# Nanobody substitutions at the surface of a LuxR-related regulator

The target is a LuxR C-terminal-related transcriptional regulator from Dyadobacter.

Target sequence: MHLTKFPSFHSNAVIDGFSCLKPREWKILVLIVNDFTNSEIMNALNLKRRTILNLRNSIGDKLGLKDEHTLAIFASANRDVILFRYNLYRAKSGNQAIVLP

Starting nanobody (VHH) binder, numbered sequentially along the chain: QVKLEESGGGSVQAGGSLRLSCAASGHISSDYIMGWFRQVPGKEREGVARINRLSGIIWYADSVRDRFTISQDNAKNTVYLQMNSLKLEDTAIYYCTLGSGPFRPSPIKPDVWGQGTQVTVSS

Here is the predicted structure of the unmutated complex.
């Protein structure tokens, strides 16, 4: 049983959306939770701006969010649950930690 | 009051390996950044590696990237520094550190420091 309380965006669609996130999408979401800018995310993941924007759109679509501003607000409001779900995801998938350049 | 207890330092030949450990005790928030600094006598302390204990985001100094690995055991409030392919210039006092605030690439001065452990690399 999780000890972390769900924030205000706790719909079934959001919960299912976390299950649909791919490894790079998770890494981007975690970096957004830590207030990284797009430029910092590009450098951290060695990705081009267009790729970051496409992946942010994909994350937003999977979480039922309309735009980049809405994703940042969602990440800020749901920091604890996002990080809890990310750590479960890493434990199950064996994905590597985010290492900054 | 948080306390940091380092272990694992010592002497090793160049090309060798050492593993440092740092256990944190006391009142610890979930948002701590733990890591390692080092100091060569006569020089300023420099950051070596940092990890955000909750998000798992990691940073390494360029001089140790690909040779050193930071990891953690959150159940024990412990971080580790695996130091491989050690060079003469890695000789220093290594300090475990703990801090809070945003985890950015820019260096941030830690709030808590361990007593330090000597690492000596010889040819």
């Amino acid at each position: 049983m999780h000890l972390t309380k769900f924030p205000s965006f706790h719909s079934n669609a959001v919960i299912d959306g976390f299950s649909c996130l791919k490894p790079r999408e998770w890494k981007i979401l975690v970096l957004i939770v830590n207030d990284f800018t797009n430029s910092e995310i590009m450098n951290a993941l060695n990705l081009k701006r267009r790729t970051i924007l496409n992946l942010r759109n994909s994350i937003g679509d999977k979480l039922g969010l309309k735009d980049e501003h809405t994703l940042a607000i969602f990440a800020s409001a749901n920091r604890d649950v996002i990080l809890f779900r990310y750590n479960l995801y890493r434990a199950k998938s064996g994905n590597q930690a985010i290492v900054l350049p | 009051q948080v306390k940091l207890e380092e272990s694992g330092g010592g002497s090793v030949q160049a090309g060798g390996s050492l593993r440092l450990s740092c256990a944190a005790s006391g009142h610890i928030s979930s948002d701590y950044i733990m890591g390692w600094f080092r100091q060569v006598p006569g020089k300023e302390r420099e950051g070596v590696a940092r990890i955000n204990r909750l998000s798992g985001i990691i940073w390494y100094a360029d001089s140790v990237r690909d040779r050193f690995t930071i990891s953690q055991d959150n159940a024990k409030n412990t971080v580790y520094l695996q130091m491989n392919s050690l060079k003469l210039e890695d000789t220093a006092i290594y300090y475990c550190t703990l801090g809070s605030g945003p985890f950015r690439p820019s260096p941030i001065k830690p709030d808590v420091w361990g007593q330090g452990t000597q690492v000596t690399v010889s040819s």

All structures and binding effects described here come from computation, not from experiment.

## 1. What does Pro107→Asp do?

The substitution is expected to make little difference. Neither proline nor aspartate at this CDR3 position keeps a steady contact with the target, so the starting design remains the parent, the design on which the next variant is built and against which it is judged.

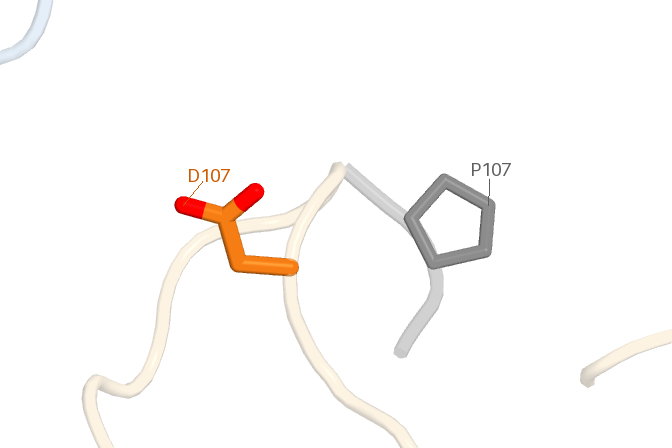
Pro107→Asp, with the old binder laid onto the new pose, the old side chain in gray and the new in orange; target residues, blue in close-ups, are too distant to appear. In every panel, a dashed line is a polar contact in that particular model; the discussion ignores those that don't recur across predictions.

## 2. How does Asn52→His fare?

This one is expected to help greatly. In CDR2, Asn52 only grazes target Asn34, whereas histidine rests against target Leu83. Binder Leu54 and Ser55 also gain packing on target Asn87 and Tyr86, suggesting that the ring helps seat the loop along this helix.

Binder Ile57 loses its contact with target Asn34, and binder Asp31 comes near the like charge of target Asp80, but the gains apparently outweigh these costs. The variant becomes the parent.

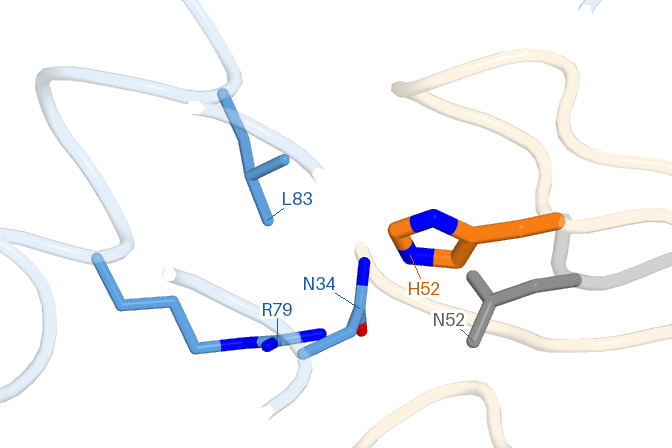
Asn52→His beside target Asn34, Arg79 and Leu83.

## 3. What follows from Arg104→Phe?

Phenylalanine is expected to hurt badly. In CDR3, Arg104 forms a salt bridge with target Glu40 and hydrogen bonds to the backbone of target Asn34 and Asp35. The ring packs against target Phe36, Glu40 and Leu100 but can supply neither the charge nor those bonds, which probably explains the setback. Binder residues 52, 54 and 55 also lose packing on the target helix. Arg104 stays.

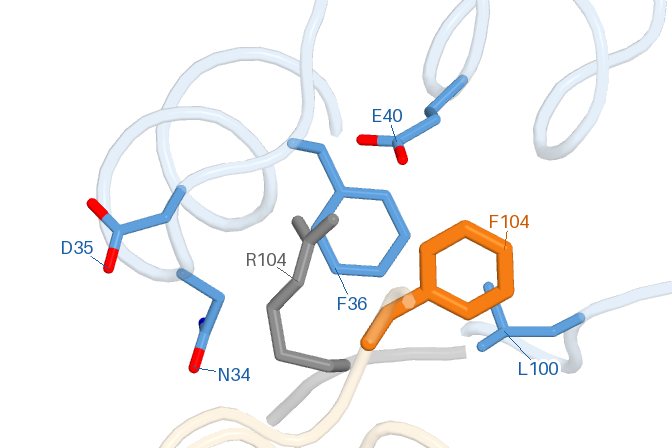
Arg104→Phe with target Asn34, Asp35, Phe36, Glu40 and Leu100.

## 4. What is the effect of Ile57→Val?

It is expected to hurt severely. Both CDR2 side chains touch target Ile98 and Leu100, so the local contacts do not explain the size of the effect. Elsewhere, binder His52 trades packing on target Leu83 for a hydrogen bond to target Arg79, and binder Leu54 leaves target Asn87. Removing one carbon may let the loop settle differently. The parent keeps Ile57.

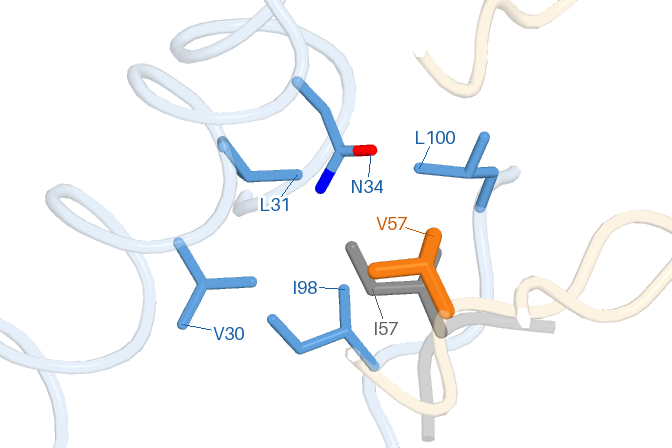
Ile57→Val among target Val30, Leu31, Asn34, Ile98 and Leu100.

## 5. What does Asp31→Glu do?

The change is expected neither to help nor to hurt. Either acid in CDR1 forms a salt bridge with target Arg79 while lying near target Asp80. The longer side chain seems to preserve the same balance of attraction and repulsion, and Asp31 is retained.

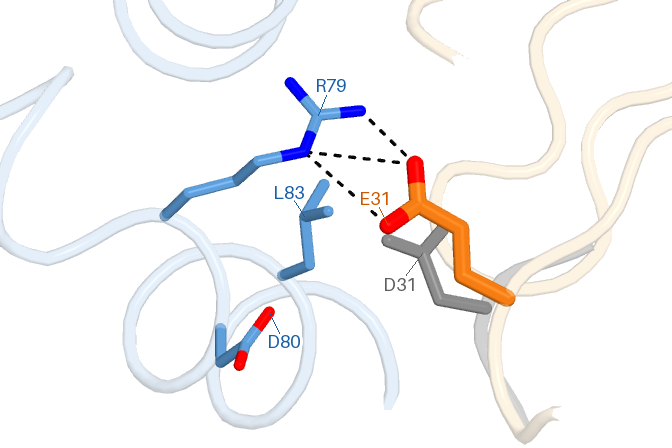
Asp31→Glu near target Arg79, Asp80 and Leu83.

## 6. How do Ile58→Gly and Gly101→Ser fare together?

The pair is expected to hurt greatly and is not kept. In the parent, CDR2's Ile58 pairs its backbone with target Ile98 and Leu100 and lays its side chain on target Val99, while CDR3's Gly101 hardly reaches target Arg79. No reliable pose emerges for the variant. Glycine at 58 could loosen the strand pairing, but neither substitution can be blamed separately.

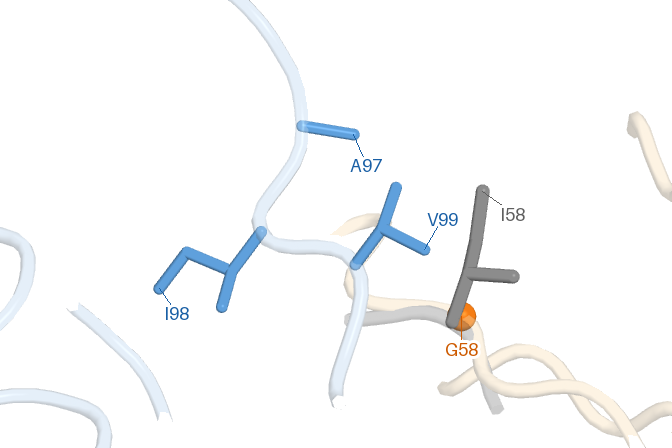
Ile58→Gly, with the variant laid onto the parent's pose beside target Ala97, Ile98 and Val99.

## 7. What happens with Pro102→Val?

Valine is expected to hurt. It contacts target Asn34 just as the CDR3 proline does, but binder residues 52, 54 and 55 lose packing on target Leu83, Asn87 and Tyr86. New contacts, including binder Pro105 against target Glu40, apparently fail to compensate. The parent is unchanged.

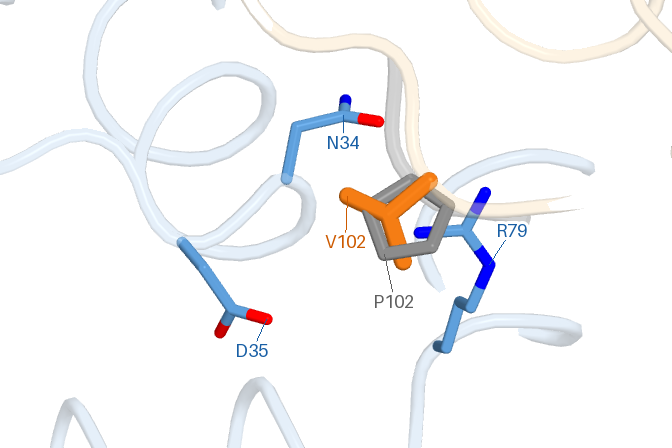
Pro102→Val with target Asn34, Asp35 and Arg79.

## 8. What is the effect of Gly56→Leu?

The substitution is expected to help. In CDR2, glycine merely brushes target Arg90, Ala97 and Ile98. Leucine packs against target Arg90, Asn95 and Ala97 and makes a backbone hydrogen bond with target Ile98, while binder Leu54 gains a backbone hydrogen bond to target Arg90. The added side chain plausibly fills space between the target's helix and strand. This variant is the new parent.

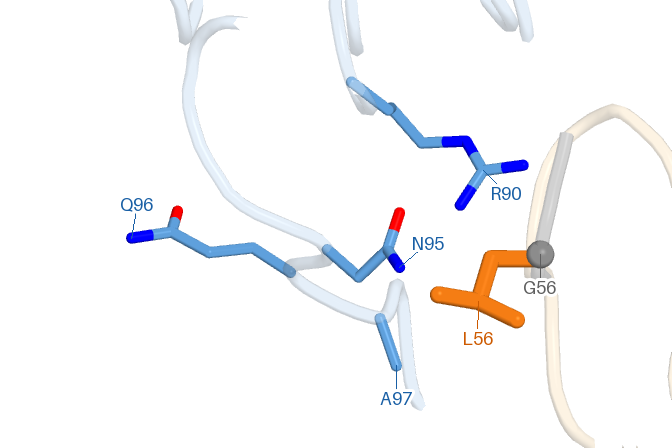
Gly56→Leu beside target Arg90, Asn95, Gln96 and Ala97.

## 9. What do His52→Phe and Pro102→Ser do together?

Together they are expected to hurt. Binder residue 52 now rests on target Asn34 instead of Leu83, and Ser102 only skims the Asn34 that proline packed against. Binder Phe103 and Arg104 also lose their hydrogen bonds to that asparagine, although CDR2 gains contacts with it. Either substitution could drive this rearrangement, and neither is carried forward.

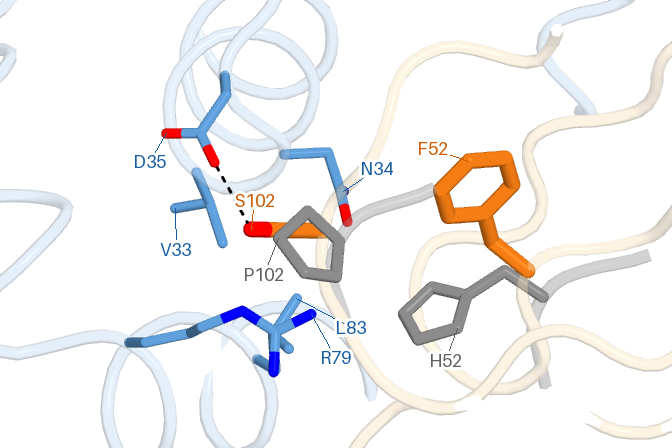
His52→Phe and Pro102→Ser with target Val33, Asn34, Asp35, Arg79 and Leu83.

## 10. What follows from Leu56→Glu with Ile58→Arg?

This combination is expected to hurt badly. Binder Glu56 gains a salt bridge with target Arg90 but gives up leucine's packing and backbone bond. Binder Arg58 keeps the strand pairing, yet loses packing on target Ala97 and Val99 and brings a positive charge near Arg90. Charges seem a poor exchange for packing here, though their separate effects are unknown. The parent stands.

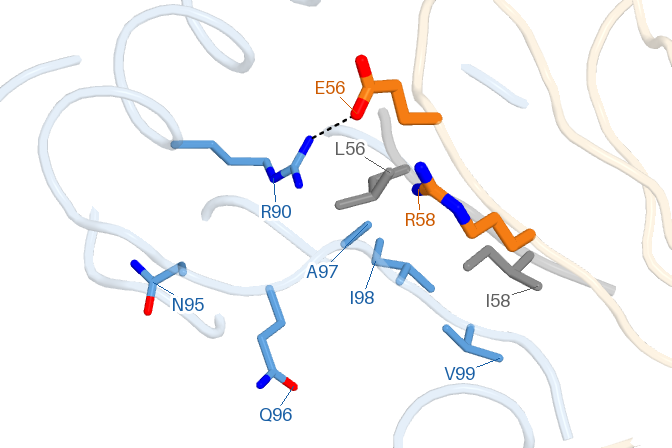
Leu56→Glu and Ile58→Arg near target Arg90 and Asn95 through Val99.

## 11. How does Ser55→Thr fare?

It is expected to hurt. Serine in CDR2 sits against target Tyr86, whereas threonine makes only glancing contact with target Tyr86 and Leu83, and binder His52 loses its packing on Leu83. The extra methyl group may be hard to fit so close to the helix. Ser55 stays.

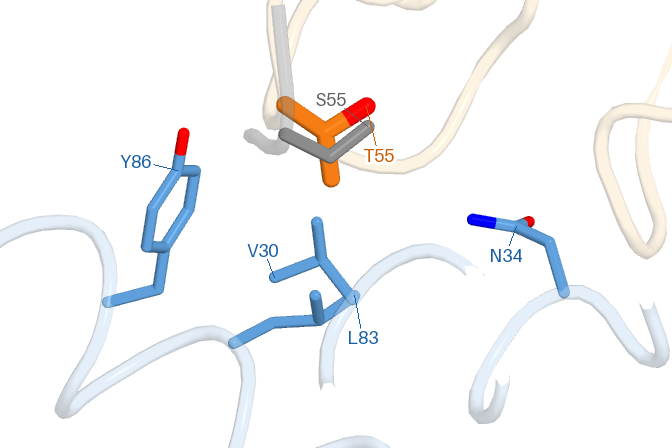
Ser55→Thr among target Val30, Asn34, Leu83 and Tyr86.

## 12. What happens with Ser55→Lys and Leu56→Arg?

The two are expected to hurt severely, and both are dropped. They replace binder residues that pack against target Tyr86, Arg90, Asn95 and Ala97. Long, positive side chains might crowd this site or repel Arg90, but the variant cannot be placed with confidence, so its contacts are unknown.

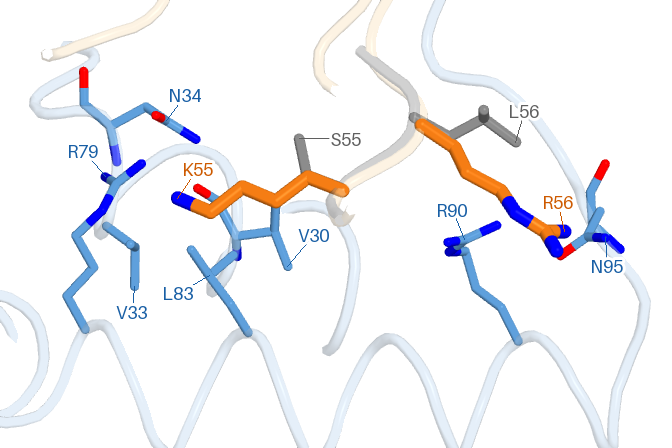
Ser55→Lys and Leu56→Arg laid onto the parent's pose, with target residues including Asn34, Leu83, Arg90 and Asn95.

## 13. How do Ile57→Met and Pro102→Tyr fare together?

The pair is expected to help. Binder Met57 keeps the contacts with target Ile98 and Leu100 and also reaches target Val30 and Phe36, a hydrophobic patch that should suit its flexible, nonpolar chain. Binder Tyr102 covers target Asp35 as well as Asn34. Binder Pro105 gains contact with target Leu100, while binder Ile58 loses target Ala97. The benefit cannot be assigned to either substitution alone, and both enter the parent.

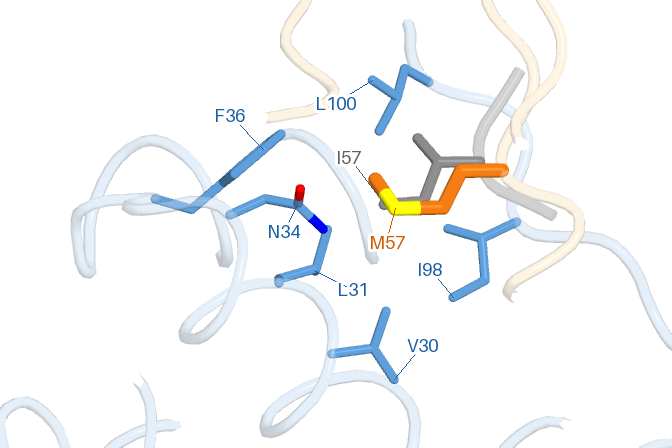
Ile57→Met among target Val30, Leu31, Asn34, Phe36, Ile98 and Leu100.

## 14. What does Tyr102→Leu do?

Predicted binding is about the same. Leucine lies against target Asn34 and Asp35 just as tyrosine does, which suggests that this contact needs neither an aromatic ring nor a hydroxyl group. The parent keeps Tyr102.

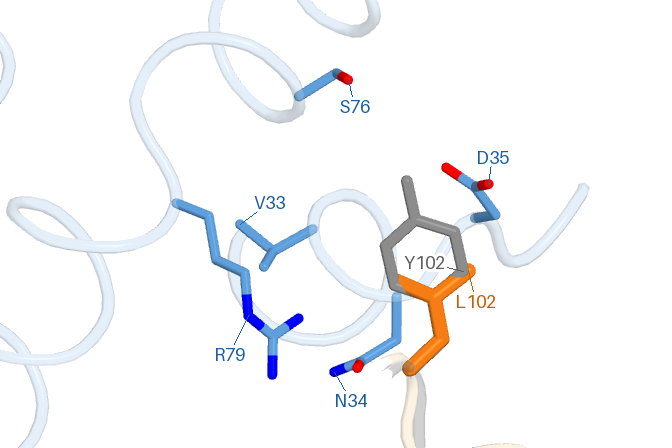
Tyr102→Leu with target Val33, Asn34, Asp35, Ser76 and Arg79.

## 15. What is the effect of Phe103→Lys with Arg104→Phe?

These CDR3 substitutions are expected to hurt greatly. Phe103 packs against target Leu100 and bonds through its backbone to target Asn34, whereas lysine scarcely meets target Asn34 and Asp35. Binder Phe104 reaches Leu100, but arginine's salt bridge and hydrogen bonds are gone. The outcome agrees with variant 3 and leaves lysine's own effect unclear. Neither is kept.

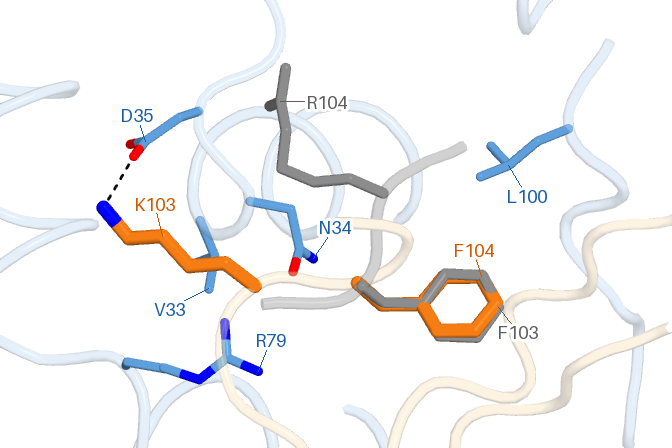
Phe103→Lys and Arg104→Phe, with the old binder laid onto the new pose near target Val33, Asn34, Asp35, Arg79 and Leu100.

## 16. What happens with Leu56→Ile?

Isoleucine is expected to hurt badly. It keeps the packing on target Arg90 and the backbone bond with target Ile98 but no longer packs against target Asn95 or Ala97. Binder His52 also loses target Leu83, and binder Gly101 loses a backbone hydrogen bond to target Arg79. Branching next to the backbone may be the wrong shape for this space. Leu56 stays.

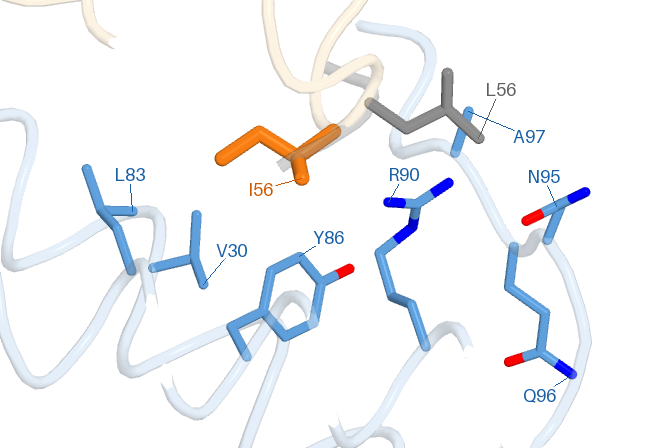
Leu56→Ile with target residues including Tyr86, Arg90, Asn95 and Ala97.

## 17. What do Ile58→Asp and Arg104→Asn do together?

They are expected to hurt severely, so the parent stands. The variant has no dependable pose, which leaves any explanation tentative. Aspartate is a poor chemical match for target Val99, where isoleucine rests, and asparagine cannot reproduce arginine's salt bridge with target Glu40.

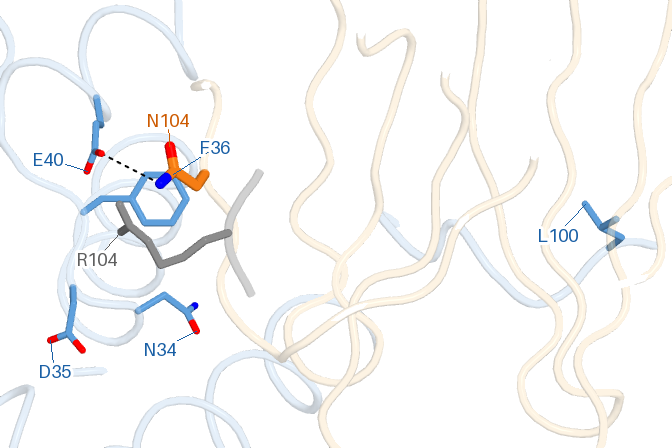
Arg104→Asn with target Asn34, Asp35, Phe36, Glu40 and Leu100.

## 18. How does Leu56→Tyr fare?

No appreciable change is expected. Tyrosine preserves leucine's packing on target Arg90, Asn95 and Ala97 and its backbone bond with target Ile98, and it also touches target Gln96. The site seems to accept a larger side chain without rewarding it. Leu56 is retained.

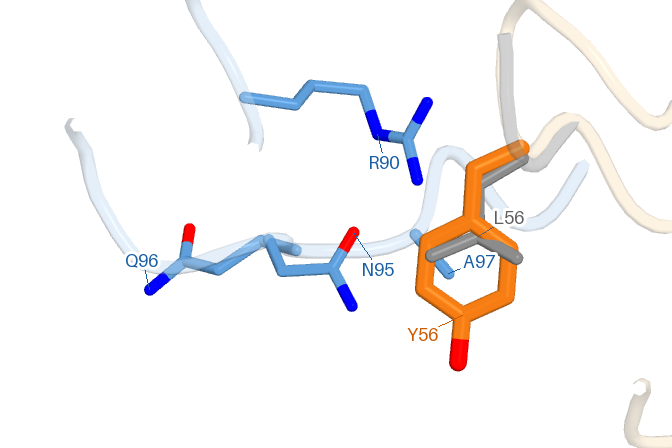
Leu56→Tyr beside target Arg90, Asn95, Gln96 and Ala97.

## 19. What follows from Ser55→Pro?

Proline is expected to hurt greatly. It keeps serine's contact with target Tyr86 and adds target Val30, but binder His52 leaves target Leu83 and binder Leu54 loses its backbone bond to target Arg90. As with threonine, extra bulk near the backbone may unsettle the loop, and proline's rigidity could add to that. The substitution is dropped.

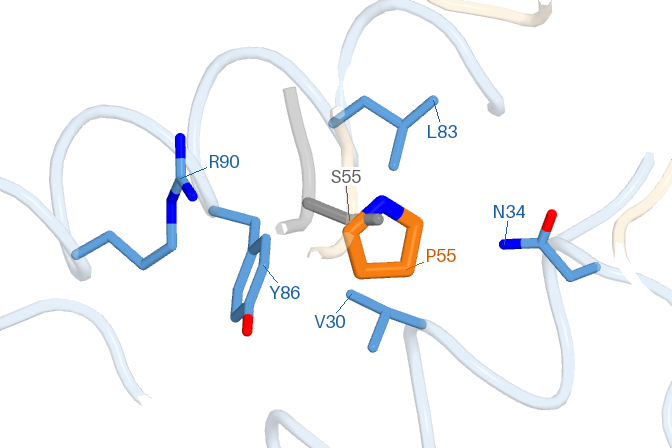
Ser55→Pro among target Val30, Asn34, Leu83, Tyr86 and Arg90.

## The resulting design and what the target favors

The best design is variant 13, which carries Asn52→His, Gly56→Leu, Ile57→Met and Pro102→Tyr. Relative to the starting nanobody, these substitutions together are expected to help greatly, and the interface is modelled with confidence.

Final sequence: QVKLEESGGGSVQAGGSLRLSCAASGHISSDYIMGWFRQVPGKEREGVARIHRLSLMIWYADSVRDRFTISQDNAKNTVYLQMNSLKLEDTAIYYCTLGSGYFRPSPIKPDVWGQGTQVTVSS

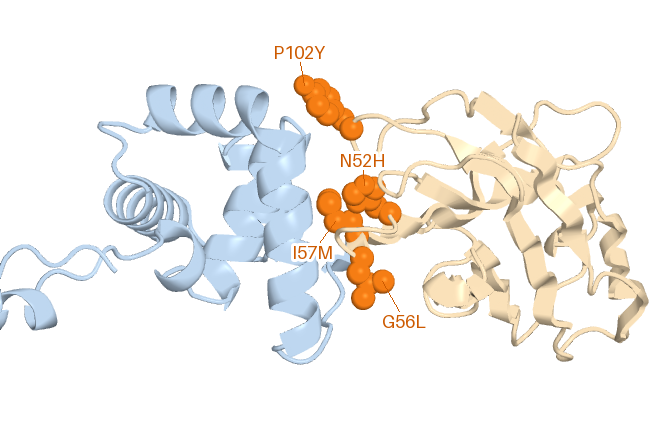
The whole final complex, with the target in pale blue, the binder in pale orange and the side chains that differ from the start as orange spheres.

The predictions favor a CDR2 that holds both the target helix around Leu83 and the target strand from Ile98 to Leu100. On the helix side, they favor histidine at binder position 52 and a small serine at 55. Packing between His52 and target Leu83 disappears in every unfavorable variant that has a reliable pose, so it may signal a well-seated loop.

Toward the strand, binder position 56 suits leucine or tyrosine, both of which reach target Asn95 and Ala97. Position 57 appears to prefer a long hydrophobic side chain, and isoleucine at 58 combines backbone pairing with packing on target Val99. In CDR3, the predictions favor Arg104 facing target Glu40, with tyrosine or leucine at 102 against target Asn34 and Asp35. Either acid serves at binder position 31.

The predictions argue against threonine or proline at binder position 55, isoleucine at 56, valine at 57 or 102, and the loss of Arg104. Charged side chains at 55, 56 and 58 also look unfavorable, although that evidence comes only from paired substitutions.